The target was a pyridoxamine 5'-phosphate oxidase N-terminal domain-containing protein from Desulfobacterales, possibly a single domain of it. Its site spanned an early helix, a loop between two strands, and the C-terminal strand.

Target sequence: MFLISHQLKDFISQIKPAMVATADKTGRPNVSPKGSLRVLDEHHLLFADLRSPITTNNLKENPYLSMIGFDPATRTGWRIWGKAVEITDSGGLYDRLRDEYAAKGKVNYAIKVLVEKGMIF

Starting antibody Fv: VH: QVQLVQSGAEVKKPGSSVKVSCKASGGTLSDYPVSWVRQAPGQGLEWMGWIHPKYGRTNYAQKFQGRVIITADESSNTAYMELNSLKSEDTAVYYCAKNRLIPFSYNPFAGTYILDIWGQGTMVTVSS VL: DIVLTQTPLSLPVSLGDQASISCRSSQSLLQINGENLLHWYLQKPGQSPKLLIYKASNRASGVPDRFSGSGSGTDFTLKISRVEAEDLGVYFCSQPGVLLKYTFGAGTKLELK

Structures and effects on binding were all computed, so they are plausible estimates rather than measurements. H: and L: mark the antibody's heavy and light chains, each numbered sequentially, and unprefixed residues belong to the target.

Initially, the light chain met the helix around Q7 to Q14 and the terminal strand at M119 and I120. The heavy chain mainly covered the stretch from D71 to T76.

## Candidate 1

H:Y32->H / L:G97->S made the modelled interaction much weaker. H:Y32, in CDR-H1, had lain against R75 and hydrogen-bonded to it, whereas L:G97, in CDR-L3, had no stable contact. The variant could not be placed reliably. Histidine's shorter reach or the loss of glycine's flexibility might have been responsible.

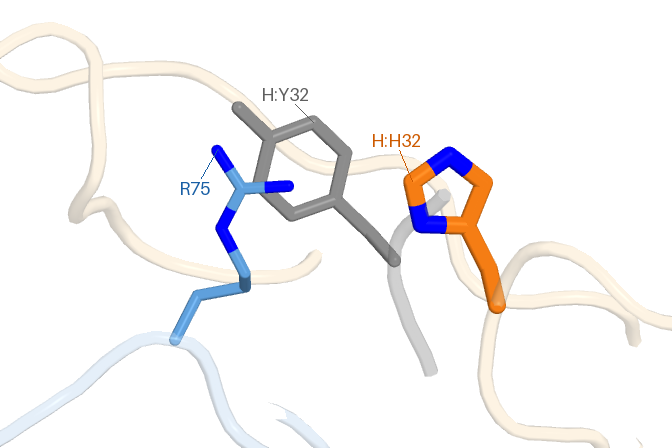
H:Y32->H beside R75, with the old side chain gray, the new one orange and the target blue. In every panel, a dashed line is a polar contact in that particular model; the description keeps to bonds found in a majority of the models.

## Candidate 2

With H:P33->H / L:S28->L, the modelled interaction weakened. H:P33 had grazed A73 and T74, and L:S28, in CDR-L1, had grazed Q7. Both replacements were bulkier and may have crowded the interface, but the binding position was too uncertain to tell.

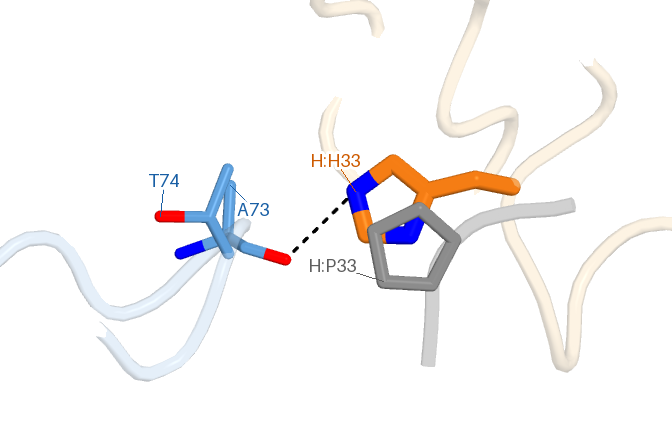
H:P33->H near A73 and T74.

## Candidate 3

H:H52->Y / L:Q31->F weakened the modelled interaction sharply. H:H52, in CDR-H2, had rested on A73, while L:Q31 had hydrogen-bonded to Q7 and touched I120. Phenylalanine cannot form that bond, and tyrosine needs more room than histidine. With no dependable pose, neither edit could be singled out.

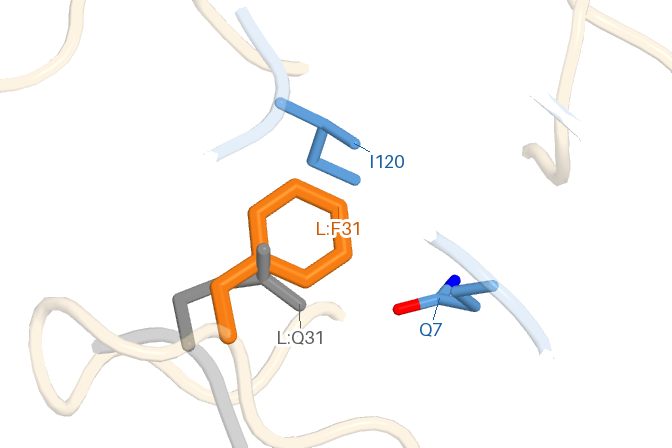
L:Q31->F with Q7 and I120, the variant overlaid on the earlier pose.

## Candidate 4

After H:Y106->S / L:L37->I, the modelled interaction was essentially unchanged. The CDR-H3 serine gave up the tyrosine's faint contact with M119. The CDR-L1 isoleucine still brushed Q7 but no longer I120. These marginal contacts apparently mattered little, and the start remained the running best.

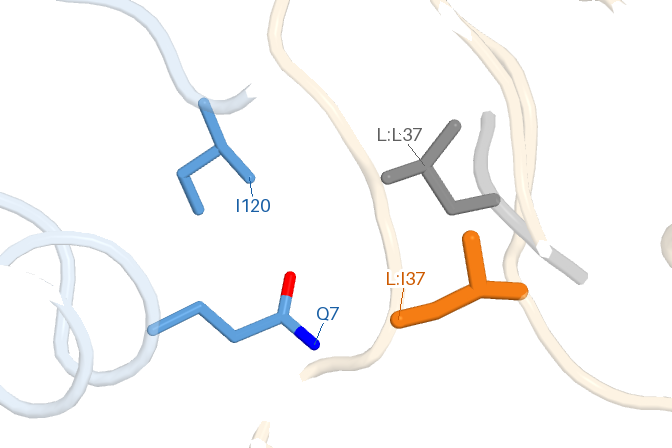
L:L37->I near Q7 and I120.

## Candidate 5

H:Y32->D / H:Y113->F gave a weaker modelled interaction. H:D32 formed a salt bridge with R75 in place of the tyrosine's hydrogen bond and ring contact. In CDR-H3, H:Y113 had bonded to the T74 backbone and touched T76; phenylalanine, lacking the hydroxyl, simply lay against T74 and R75. The new charge pair seemingly could not offset the losses.

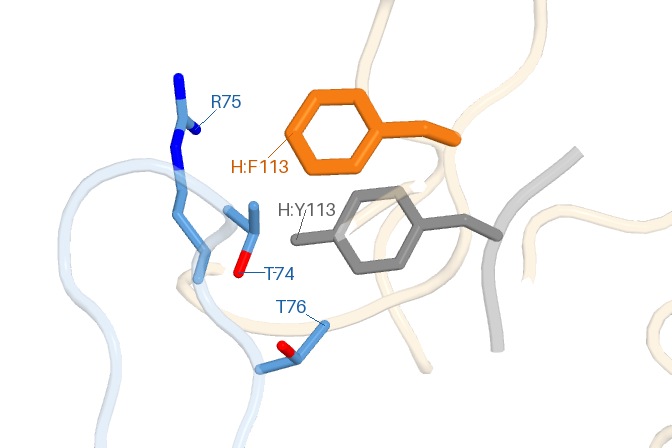
H:Y113->F among T74, R75 and T76.

## Candidate 6

The modelled interaction became far weaker with L:L37->T / L:G97->P. L:L37 had only skimmed Q7 and I120, and L:G97 had no lasting contact, yet no trustworthy pose emerged. Both candidates that replaced this glycine fared badly, hinting that CDR-L3 needed its backbone freedom, although each carried a second edit.

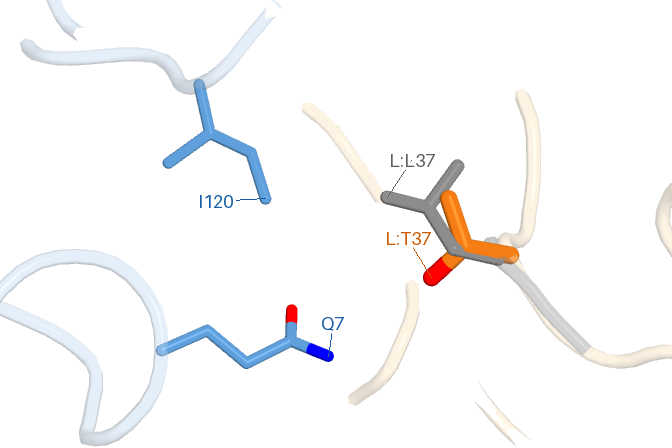
L:L37->T near Q7 and I120.

## Candidate 7

H:Y32->D / L:V98->P left the modelled interaction weaker. This time the aspartate made no persistent contact, so its earlier salt bridge looked unreliable. L:V98, in CDR-L3, had nestled against D10, F11 and Q14, but proline reached only F11. Poorer coverage of the helix may have contributed, even though H:Y113 gained contact with R75.

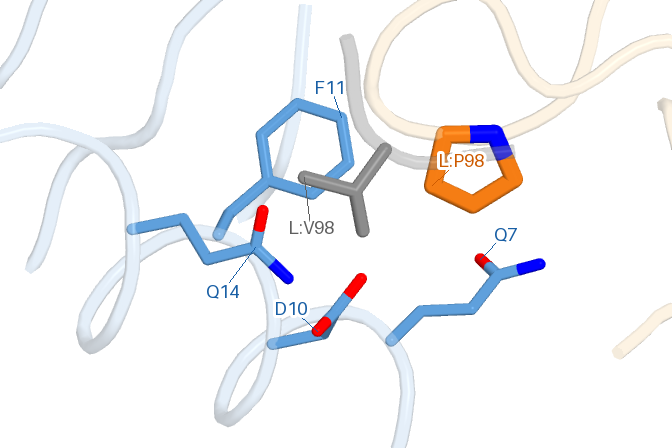
L:V98->P facing Q7, D10, F11 and Q14.

## Candidate 8

H:D31->R / H:F104->T made little difference to the modelled interaction. H:D31 had just reached R75; arginine put a like charge nearby, and the H:Y32 hydrogen bond to R75 disappeared. In CDR-H3, threonine lost the phenylalanine's slight touch on I120. The contacts did not explain why this was tolerated.

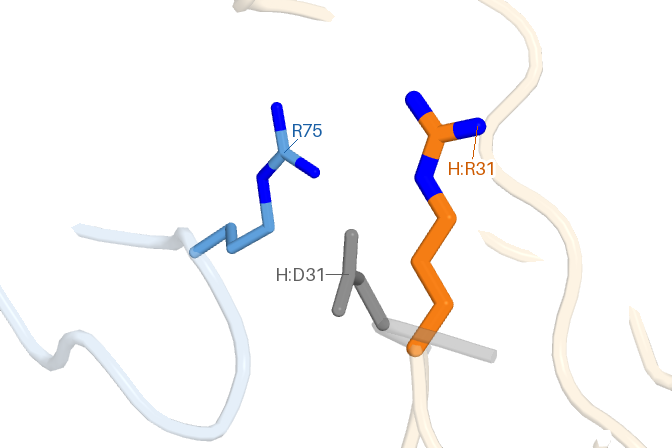
H:D31->R beside R75.

## Candidate 9

The modelled interaction held about level with H:D31->Q / L:L29->A. Glancing contacts with R75 and Q7, respectively, vanished. So did the H:W50 contact with A73 and the hydrogen bonds from L:Q31 to Q7 and L:K101 to Q14, suggesting that these were not indispensable. The edits were not kept.

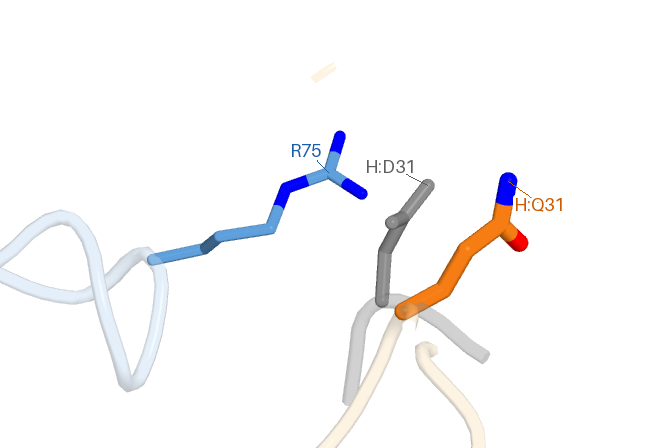
H:D31->Q beside R75.

## Candidate 10

H:F109->A / L:L30->E strengthened the modelled interaction, and this design became the running best. Neither original residue had a stable target contact. The CDR-H3 alanine made none either, and the CDR-L1 glutamate only brushed Q7. Removing two unengaged hydrophobic side chains may have helped the loops settle, but the contacts offered no clear explanation.

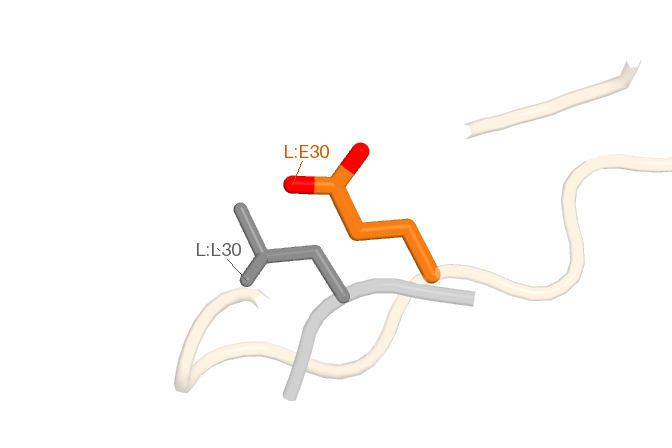
L:L30->E, with no target residue close enough to be drawn.

## Candidate 11

H:Y32->S / H:Y55->D made the modelled interaction much weaker than that of the new running best. H:Y32 had held R75, and H:Y55, in CDR-H2, had covered P72 and A73. The variant found no convincing placement. Aspartate is plausibly a poor partner for that nonpolar pair, but two rings were removed at once.

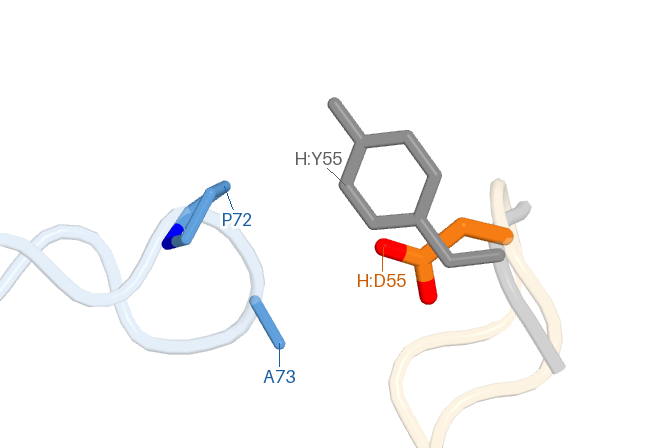
H:Y55->D with P72 and A73, the variant overlaid on the earlier pose.

## Candidate 12

With H:P53->L / L:I32->A, the modelled interaction grew stronger, and both edits were carried forward. Neither proline nor leucine at H:53 engaged the target consistently. L:I32 by then only skimmed F2 and G118, and alanine lost even that. No new contact accounted for the gain, which might have reflected altered shapes of CDR-H2 or CDR-L1.

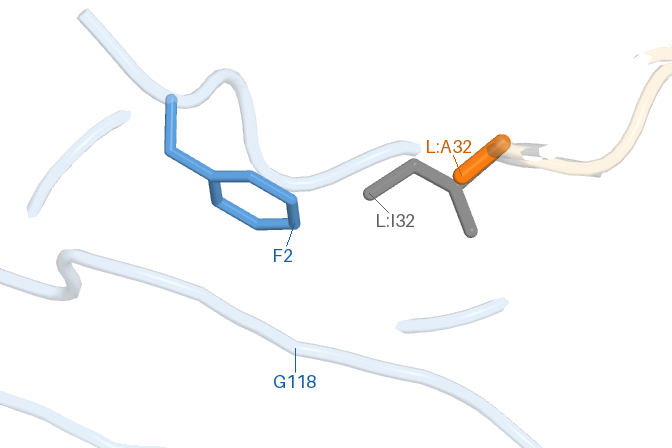
L:I32->A near F2 and G118.

## Candidate 13

H:Y113->H / L:V98->L produced a far weaker modelled interaction. Histidine kept the bond to the T74 backbone but lost T76, while leucine touched D10, F11, Q14 and I15 just as valine had. Elsewhere, the H:D31 backbone bond to R75 was lost, and both L:L99 and L:K101 released Q14. The longer leucine may have nudged CDR-L3 off the helix, though the smaller ring at H:113 could also have mattered.

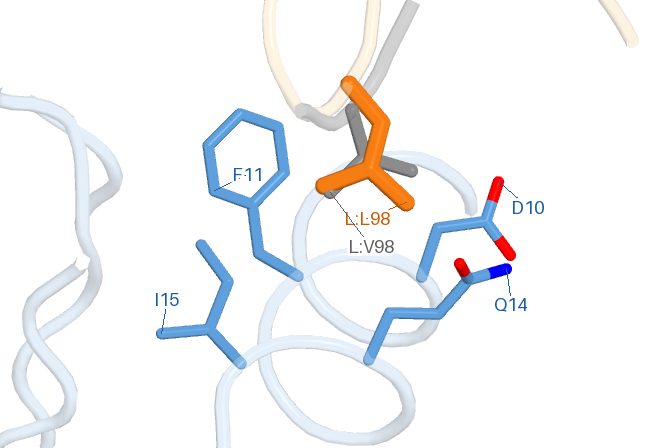
L:V98->L against D10, F11, Q14 and I15.

## Candidate 14

The modelled interaction weakened greatly with L:S28->E / L:L99->S. L:S28 had lightly touched Q7, whereas L:L99 had spanned Q14, I15 and D71, linking the helix to the target's loop region. The resulting pose was unreliable. Serine was probably too small and polar to fill that space, although the added glutamate may also have interfered.

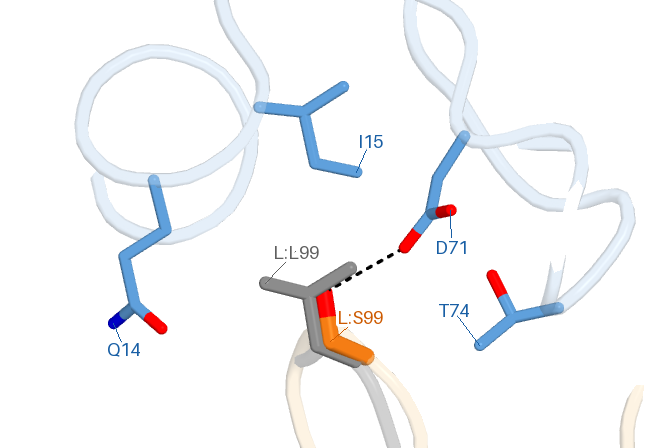
L:L99->S amid Q14, I15, D71 and T74.

## Candidate 15

H:Y32->N / L:Q31->Y made the modelled interaction stronger, giving a new running best. The pose shifted, and L:Y31 exchanged the glutamine's Q7 hydrogen bond for a broader nonpolar contact with F11, I120 and F121.

H:N32 did not hold R75, the H:D31 backbone bond to it went, and H:P33 left A73 and T74. CDR-H3 took over, with H:L101 lying against R75 and the backbones of H:P108 and H:A109 hydrogen-bonding to it. This handover may explain why losing H:Y32 was tolerated here, unlike before. Phenylalanine at L:31 had fared badly with a different partner edit and background, so aromatic character alone could not be credited.

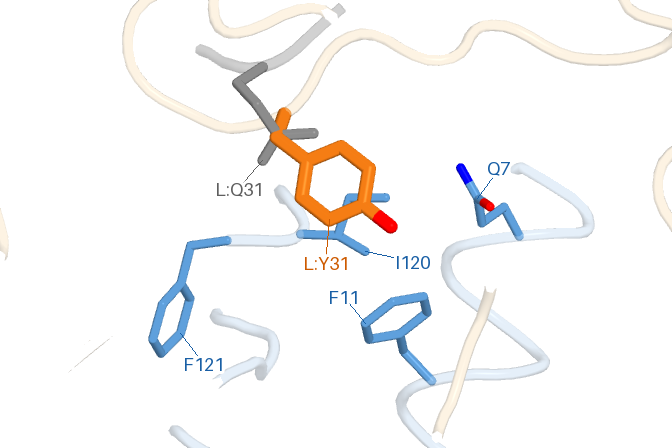
L:Q31->Y with Q7, F11, I120 and F121, the old binder overlaid on the new pose.

## What the predictions favored

Candidate 15 was the overall best, with a confidently predicted interface and a much stronger modelled interaction than the start. It carried H:Y32->N / H:P53->L / H:F109->A / L:L30->E / L:Q31->Y / L:I32->A.

Final design: VH: QVQLVQSGAEVKKPGSSVKVSCKASGGTLSDNPVSWVRQAPGQGLEWMGWIHLKYGRTNYAQKFQGRVIITADESSNTAYMELNSLKSEDTAVYYCAKNRLIPFSYNPAAGTYILDIWGQGTMVTVSS VL: DIVLTQTPLSLPVSLGDQASISCRSSQSLEYANGENLLHWYLQKPGQSPKLLIYKASNRASGVPDRFSGSGSGTDFTLKISRVEAEDLGVYFCSQPGVLLKYTFGAGTKLELK

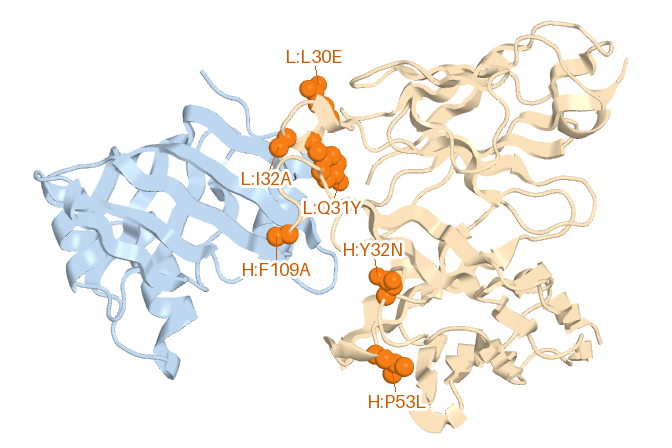
The whole final complex, with the target pale blue, the binder pale orange and side chains differing from the start as orange spheres.

Along the helix, the predictions favored compact hydrophobic residues, L:V98 and L:L99, with L:K101 hydrogen-bonding to Q14. The patch of F11, I120 and F121 accommodated the ring of L:Y31, beside a small L:A32 whose backbone bonded to I120. H:F104 and H:A110 also covered F121.

The target's loop suited aromatic cover from H:W50, H:H52, H:Y55 and H:Y113, whose hydroxyl could reach the backbone. H:R57 supplied a positive partner for D71, and R75 was held by CDR-H3 backbone hydrogen bonds.

Because edits always came in pairs, the cautions were tentative. The predictions disfavored replacing L:G97, H:Y113 or L:V98, enlarging L:S28, putting small polar residues at H:55 or L:99, and removing H:Y32 without another way to hold R75.